# Fitting an antibody to a DUF2283 domain

A protein surface that mixes charged and oily side chains poses a double problem. A binder must cover the nonpolar groups while leaving the charged ones either paired or in water. The target here, a DUF2283 domain-containing protein from the Patescibacteria group, offered such a surface across its strands and loops, and the binder was an antibody Fv.

Target sequence: MGKQTFHLKYDPDTDILNVSFGRARKSVSVEQEPEVFVRIDTENQEIAGFTVLGFKNSFLTRKQELTFTP

Starting Fv: VH: QVQLQESGPGLVKPSETLSLTCTVSGGSSSINFLSWIRQPPGKGLEWIGYITPALKTFYNPSLKSRVTISVDTSKKQFSLKLSSVTAADTAVYYCARLMPTDEVHTPYIWGQGTMVTVSS VL: QSALTQPASVSGSPGQSITISCTGTSSDVGGSNYVSWYQQHPGKAPKFMIYDVDIRPSGVSNRFSGSKSGNTASLTISGLQAEDEADYYCSSSTGDYTVAFGGGTKLTVL

Folding the sequences together gives this model.
């Protein structure tokens, strides 16, 4: 695979971090861990991105780590 | 799996304040990103408001002057207060957890609901 | 804040396909891909059926499908079964962190 662009979007009004791999694609959201949703591409089952609820107020405060195997 | 349970009085007198609590259980349940939705008997769903992980609240403009939504993180309780109730506030009240997809906030887990009747 | 318009009722026979419409404006249904559908049996809480216009959550039958054209979203139910008899609601993002629901459609299976 060639280089992929990573897109990070943080909304401070909701405290939600969205991370997307590559361009937009249709995906199913699965809550893989408490407050962490993984987005799965509906066509090829690749990980399309993830969403963290409470990024500033929970994730960063607890120094959590997320690990994904592409 | 996250589970939501509404509780509160079944009967409230006109002009008083309706107070409801949603208890969140299952997993390491977040008590934020939760919404209140109501349904008058025989009618459709009406969004009341929600609280975000930033602890900011967003309310239905038609109810905003009478509604307070709050959380108590130590008790894992998500609350609704609706002041100055009338018979028009008679409804089944639901709490729901919102699922973020990209930039959307949609109810995906619902409690079973609790009926509140406003009557003398 | 604008209510989304759904037909009050639709009906079909077992095995047929039916479509329930949800019409909004360019500021909600027409302007977003964040349309959801809910099924509600009498006395029960709504069940999450479709989100993001056409994505089925895990455990929802593939007889349910969604689509959108312009300001109108649609829920299609193929192979109607008696258990599909219920009320159906659409919802859409309206921007500014708000959500609108449709008025609901009663589906009768004859």
């Amino acid at each position: 695979m060639g280089k992929q662009t990573f897109h990070l979007k943080y909304d401070p009004d909701t405290d939600i971090l969205n991370v997307s791999f590559g361009r937009a694609r249709k995906s199913v959201s699965v809550e893989q861990e408490p407050e962490v949703f993984v987005r799965i591409d509906t066509e090829n089952q690749e990980i399309a991105g993830f969403t963290v609820l409470g990024f500033k107020n929970s994730f960063l405060t607890r120094k959590q780590e997320l690990t994904f195997t592409p | 799996q996250v589970q939501l349970q509404e509780s509160g009085p079944g009967l409230v007198k006109p002009s008083e304040t309706l107070s409801l609590t949603c208890t969140v259980s299952g997993g390491s349940s977040s008590i934020n990103f939760l919404s209140w939705i109501r349904q008058p008997p025989g009618k459709g769903l009406e969004w009341i408001g929600y609280i975000t992980p930033a602890l900011k609240t967003f309310y239905n403009p038609s109810l905003k002057s009478r509604v307070t939504i709050s959380v108590d993180t130590s008790k894992k309780q998500f609350s609704l207060k609706l002041s100055s109730v009338t018979a028009a506030d008679t409804a089944v009240y639901y709490c729901a957890r919102l699922m973020p997809t990209d930039e959307v906030h949609t109810p995906y887990i619902w409690g079973q609901g609790t009926m509140v009747t406003v009557s003398s | 804040q604008s209510a989304l318009t759904q037909p009050a009722s639709v009906s079909g026979s077992p095995g047929q396909s039916i479509t329930i419409s949800c019409t909004g404006t360019s500021s909600d249904v027409g302007g977003s891909n964040y349309v959801s559908w809910y099924q509600q049996h009498p006395g029960k809480a709504p069940k999450f059926m479709i989100y993001d216009v056409d994505i089925r959550p895990s455990g929802v039958s593939n007889r349910f499908s969604g689509s959108k054209s312009g300001n109108t979203a649609s829920l299609t139910i193929s192979g109607l079964q008696a258990e599909d008899e219920a009320d159906y609601y659409c919802s859409s993002s309206t921007g500014d962190y708000t959500v609108a629901f449709g008025g609901g459609t009663k589906l009768t299976v004859l």

Every structure described here was a prediction, and every effect on binding came from computation rather than experiment.

Antibody residues are marked HC (heavy chain) or LC (light chain) and numbered sequentially along each chain, not by an antibody scheme. Unmarked residues belong to the target. At each step, a script mutated the best design so far, called the reference, and the variant was compared with it.

## Step 1: HC 102 and 103

Two acids in CDR-H3 traded places: D to E at HC position 102 and E to D at HC position 103. HC D102 had only grazed N18, while HC E103 had formed a salt bridge with K9.

Predicted binding was improved, and the variant became the reference. HC D103 kept the salt bridge, and the longer HC E102 brushed S20 as well as N18. The carboxylates may have been better placed along the target's strands, though neither mutation was tested alone.

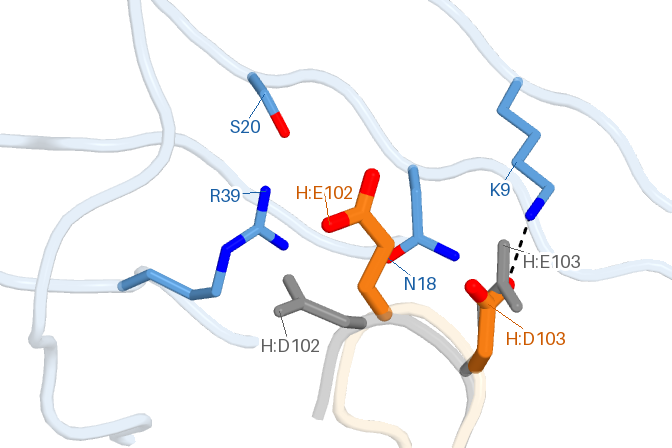
HC D to E at 102 and E to D at 103 near K9, N18, S20 and R39, with old side chains gray, new ones orange and target residues blue. Here and below, any dashes link polar atoms that lie close in one sampled model; the discussion ignores those that don't recur across predictions.

## Step 2: HC 53

The mutation was P to A at HC position 53, in CDR-H2, where the proline had rested against T14 and L53.

Predicted binding was essentially unchanged, so the reference stood. Alanine gave up that packing but made backbone hydrogen bonds with T14 and N57. Elsewhere, HC E102 gained a salt bridge with R39, while HC A54 lost its backbone bond to T14 and HC Y108 left E31 and F37. Gains and losses apparently cancelled.

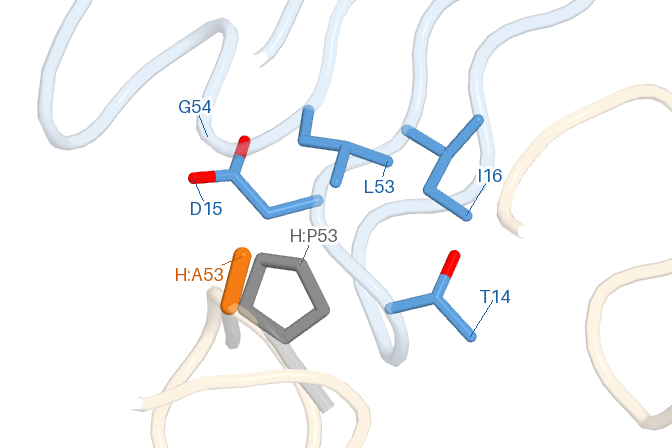
HC P to A at 53, with T14, I16, L53 and G54.

## Step 3: HC 28

CDR-H1 received S to T at HC position 28, a serine that had lain against P34.

The variant was about as likely to bind, by the model, and was not kept. Threonine sat on P34 as serine had, and LC D54 drew closer to K26. The extra methyl group seemed to offer little.

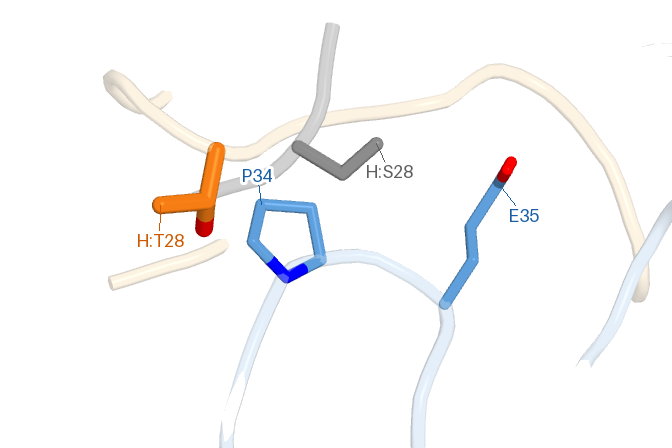
HC S to T at 28, beside P34 and E35.

## Step 4: HC 52 and LC 97

This step combined T to V at HC position 52 with Y to D at LC position 97. HC T52, in CDR-H2, had hydrogen-bonded to the D13 backbone and touched T14. LC Y97, in CDR-L3, had hydrogen-bonded to D11.

The pair underperformed in silico and was discarded. The model could not place the variant reliably, leaving only chemical inference: valine lacks threonine's hydroxyl, and aspartate would bring negative charge toward the already acidic D11 and D13. Either could have been responsible.

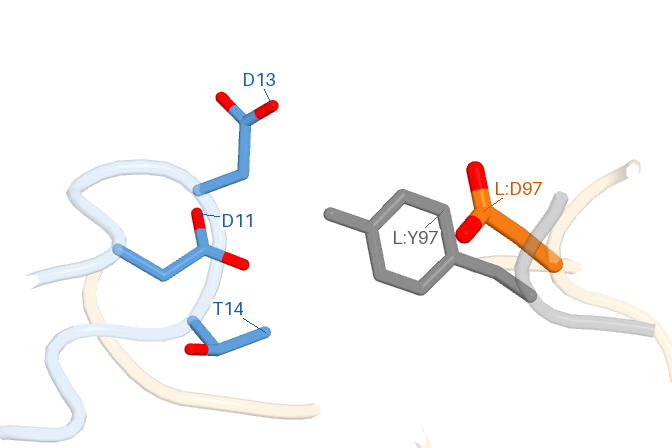
LC Y to D at 97, laid onto the earlier design's pose near D11, D13 and T14.

## Step 5: HC 33 and 105

The mutations were F to L at HC position 33, in CDR-H1, and H to K at HC position 105, in CDR-H3. The phenylalanine had covered I16 and L53, and the histidine had just reached T14.

The modelled interaction got stronger, and both mutations entered the reference. HC L33 still covered I16 and L53, so that contact did not require an aromatic ring. HC K105 lightly touched T14 and I16, while HC E102 gained a hydrogen bond to S20 and a salt bridge with R39. The smaller leucine may have let the loops settle closer, but its contribution could not be separated from the lysine's.

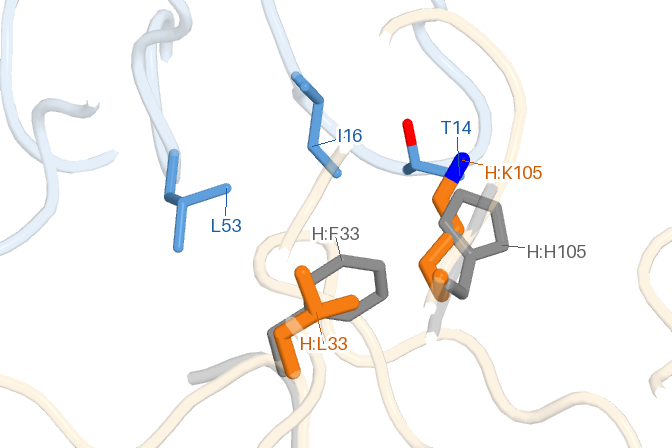
HC F to L at 33 and H to K at 105, with T14, I16 and L53.

## Step 6: HC 97 and LC 55

Here R to K at HC position 97 accompanied I to R at LC position 55. HC R97, in CDR-H3, had formed a salt bridge with E31, and LC I55, in CDR-L2, had nestled against K26 and V28.

This variant was predicted to bind far worse and was dropped. No dependable arrangement of the complex emerged. Lysine keeps the charge but lacks arginine's reach and forked hydrogen-bonding group, and an arginine at LC 55 might be repelled by K26. Both explanations remained conjectures.

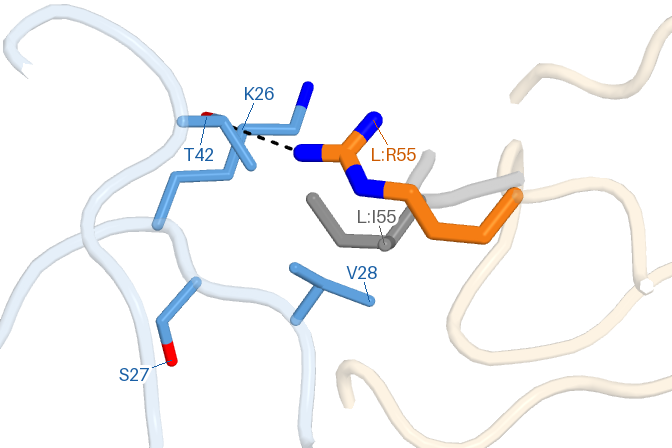
LC I to R at 55, near K26, S27, V28 and T42.

## Step 7: HC 32 and LC 55

The script introduced N to K at HC position 32 and I to H at LC position 55. HC N32, in CDR-H1, had hydrogen-bonded to E35, while LC I55 had contacted K26 and V28.

Predicted binding was reduced, and the reference stayed. Despite its opposite charge, HC K32 hardly reached E35, and LC H55 kept K26 but lost V28. HC V104 picked up I16, but the salt bridge from HC R97 to E31 disappeared, as did CDR-H3 packing on S29 and T51. The damage seemed to spread beyond the mutated sites.

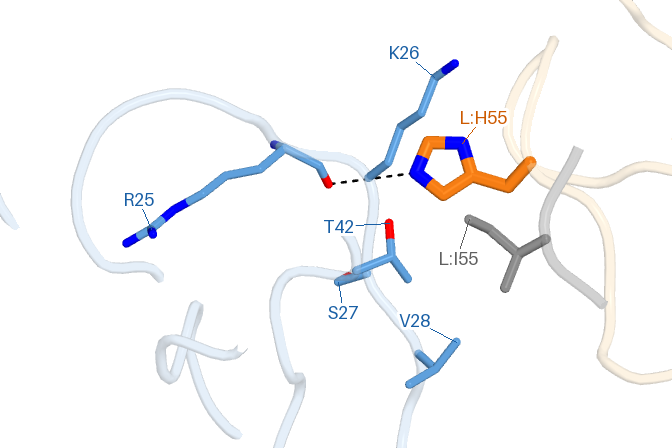
LC I to H at 55, with K26, V28 and their neighbours.

## Step 8: HC 53

P to A at HC position 53 was tried on the current reference, in which the proline lay against I16, L53 and G54.

The variant was less likely to bind, by the model, and was set aside. Alanine again made a backbone hydrogen bond to N57, but the proline's packing vanished, HC A54 detached from T14, and HC M99 left S29. Unlike in step 2, no new contacts appeared elsewhere, which may explain why the same mutation cost more here.

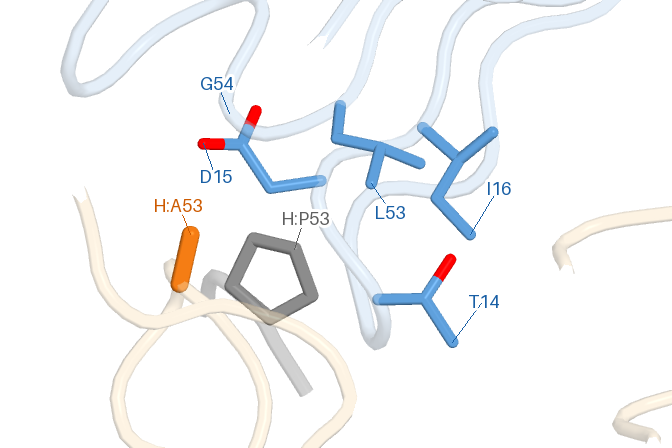
HC P to A at 53, near T14, I16, L53 and G54.

## Step 9: HC 32 and LC 99

This step paired N to L at HC position 32 with V to I at LC position 99. The asparagine had hydrogen-bonded to E35, whereas the valine, in CDR-L3, had made no lasting contact with the target.

The variant outperformed the reference in silico and replaced it. Neither new side chain touched the target consistently, and HC E102 lost its hydrogen bond to S20. The contacts therefore did not explain the gain, although the bond from HC N32 was evidently dispensable.

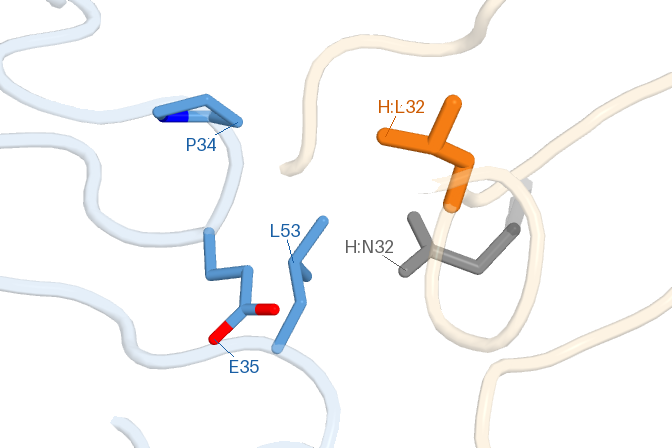
HC N to L at 32, with P34, E35 and L53.

## Step 10: HC 97 and LC 55

The mutations were R to W at HC position 97 and I to V at LC position 55, replacing the salt-bridge partner of E31 and the side chain that covered K26 and V28.

The modelled interaction got much weaker, so neither was retained. Tryptophan found no stable partner, and the shorter valine reached K26 but not V28. HC M99 also came away from S29 and F37, and HC P53 from G54. Losing the charge pair and nonpolar contact together probably loosened the fit.

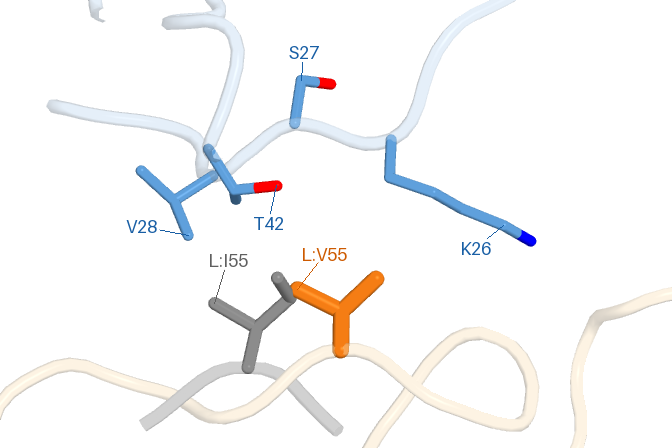
LC I to V at 55, beside K26, S27, V28 and T42.

## Step 11: HC 97 and 102

CDR-H3 received R to E at HC position 97 and E to T at HC position 102. The arginine had paired with E31, and the glutamate had paired with R39 while its backbone hydrogen-bonded to N18.

The variant was predicted to bind worse and went no further. HC T102 preserved the backbone bond, but both salt bridges were gone, and HC E97, now like-charged with E31, made no persistent contact. HC P53 also left I16. New contacts from HC S29 to E35 and from LC Y97 to D11 apparently did not compensate.

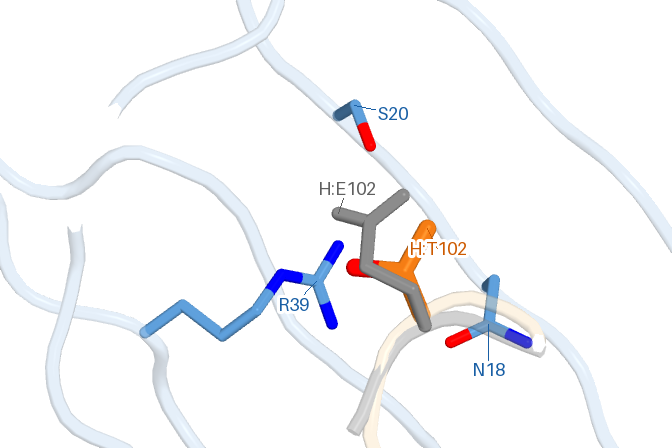
HC E to T at 102, with N18, S20 and R39.

## Step 12: HC 97 and LC 51

R to M at HC position 97 was combined with Y to S at LC position 51. The arginine had bridged to E31, and the tyrosine, a framework residue, had hydrogen-bonded to the S29 backbone.

Predicted binding was reduced, leaving the reference in place. Neither replacement engaged the target, plausibly because methionine has no charge and serine is too short. CDR-H1 gained contacts with P34 and L53, but HC P53 lifted off I16, L53 and G54.

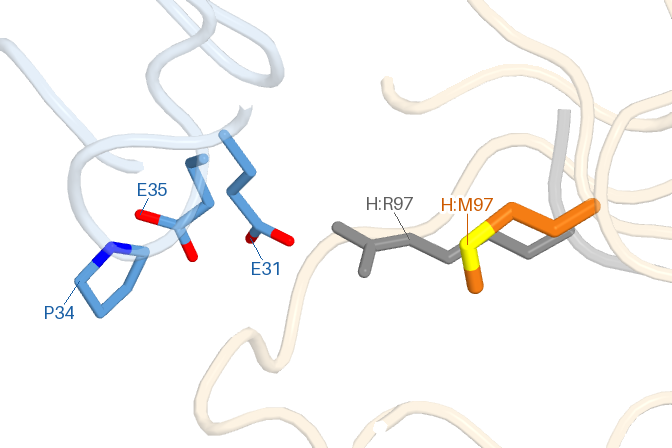
HC R to M at 97, near E31, P34 and E35.

## Step 13: HC 100

The only mutation was P to M at HC position 100. This CDR-H3 proline had sat against F37, T51 and L53.

The variant was far less likely to bind, by the model, and was rejected. Methionine touched I16 instead. HC M99 and HC Y108 both lost F37, and HC M99 also lost S29. Since methionine is nonpolar too, proline's compact shape and its restraint of the loop were probably what had mattered.

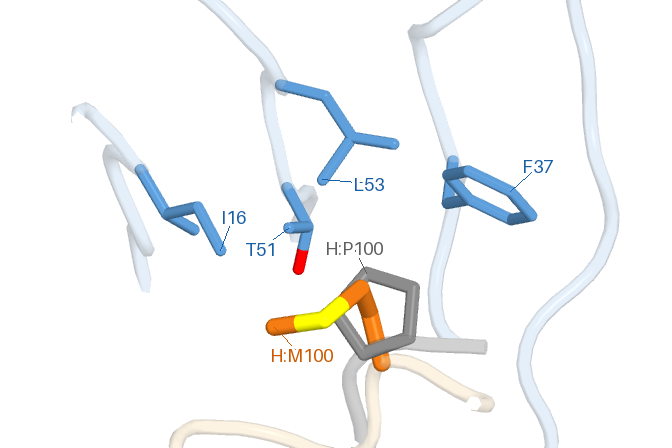
HC P to M at 100, with I16, F37, T51 and L53.

## Step 14: HC 104

The mutation was V to G at HC position 104, a CDR-H3 residue with no regular contact with the target.

The variant was predicted to bind better and became the reference. Glycine made no contact either, so the contacts offered no explanation. Its backbone freedom may have eased strain in the loop.

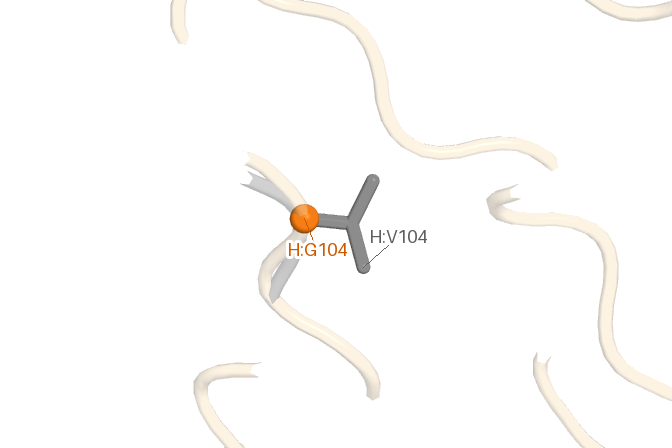
HC V to G at 104, with no target residue close enough to be drawn.

## Step 15: HC 34 and 53

L to A at HC position 34 was paired with P to A at HC position 53. The CDR-H1 leucine had not engaged the target, while the proline had lain against I16, L53 and G54.

Predicted binding was about the same, and the reference was retained. HC A34 stayed clear of the target, and HC A53 again exchanged packing for a backbone bond to N57. HC L33 lost I16, and HC A54 lost its T14 bond and D15 contact. New packing by LC D54 on K26 and LC Y97 on D11 may have offset this, much as other gains did in step 2.

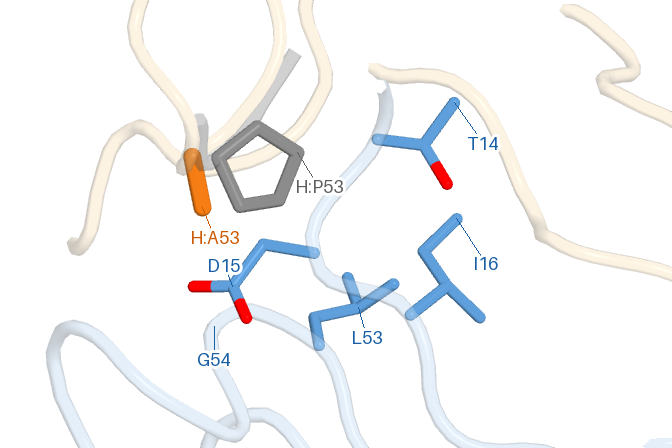
HC P to A at 53, alongside T14, D15, I16 and L53.

## Step 16: HC 54

CDR-H2 received A to T at HC position 54. The alanine had fitted against T14 and D15, with a backbone-to-backbone hydrogen bond to T14.

The modelled interaction got weaker, and the mutation was not adopted. Threonine kept the packing but hydrogen-bonded to the D13 backbone instead of T14, and HC T52 lost its own bond to D13. The branched side chain seemed to displace existing bonds rather than add to them.

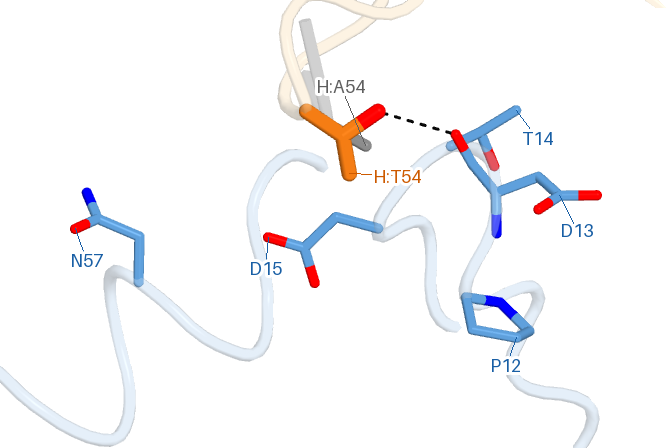
HC A to T at 54, with D13, T14, D15 and N57.

## The resulting design

The best design was the variant from step 14, carrying HC L32, L33, E102, D103, G104 and K105, together with LC I99.

Final Fv: VH: QVQLQESGPGLVKPSETLSLTCTVSGGSSSILLLSWIRQPPGKGLEWIGYITPALKTFYNPSLKSRVTISVDTSKKQFSLKLSSVTAADTAVYYCARLMPTEDGKTPYIWGQGTMVTVSS VL: QSALTQPASVSGSPGQSITISCTGTSSDVGGSNYVSWYQQHPGKAPKFMIYDVDIRPSGVSNRFSGSKSGNTASLTISGLQAEDEADYYCSSSTGDYTIAFGGGTKLTVL

It was predicted to bind far better than the starting Fv, although confidence in its interface was only moderate. In this model, HC L32 lay against E35 and L53, and HC E102 hydrogen-bonded to N18 and S20 without a steady bridge to R39.

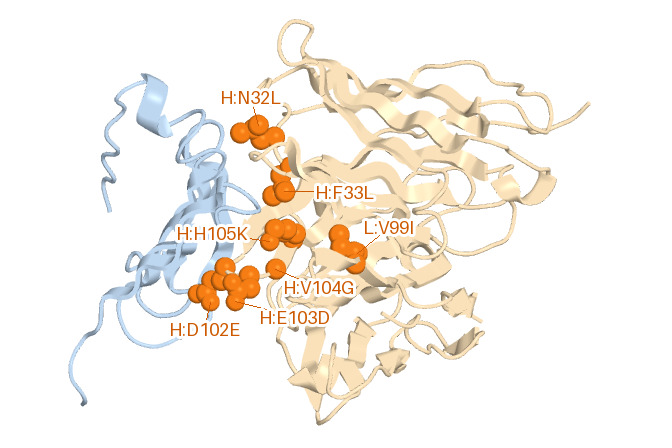
The final complex, with the target pale blue, the binder pale orange and side chains that differ from the start as orange spheres.

## What this target wants

The predictions favored compact nonpolar residues over I16, F37, T51 and L53. The clearest case was proline at HC 100, supported by leucine at HC 33. Proline at HC 53 was more negotiable, though alanine never improved on it.

Around that patch, they favored arginine at HC 97 for E31, acids at HC 102 and 103 toward S20 and K9, and isoleucine at LC 55 against K26 and V28. Every replacement at HC 97 or LC 55 fared worse, but always alongside another mutation. The same caveat applied to the hydroxyl-bearing HC T52, LC Y51 and LC Y97. A small alanine at HC 54 suited the T14 loop, and glycine was preferred to valine at HC 104.

The predictions argued against a long, flexible side chain at HC 100, a branched one at HC 54, like charges facing each other, and the loss of a partner for E31.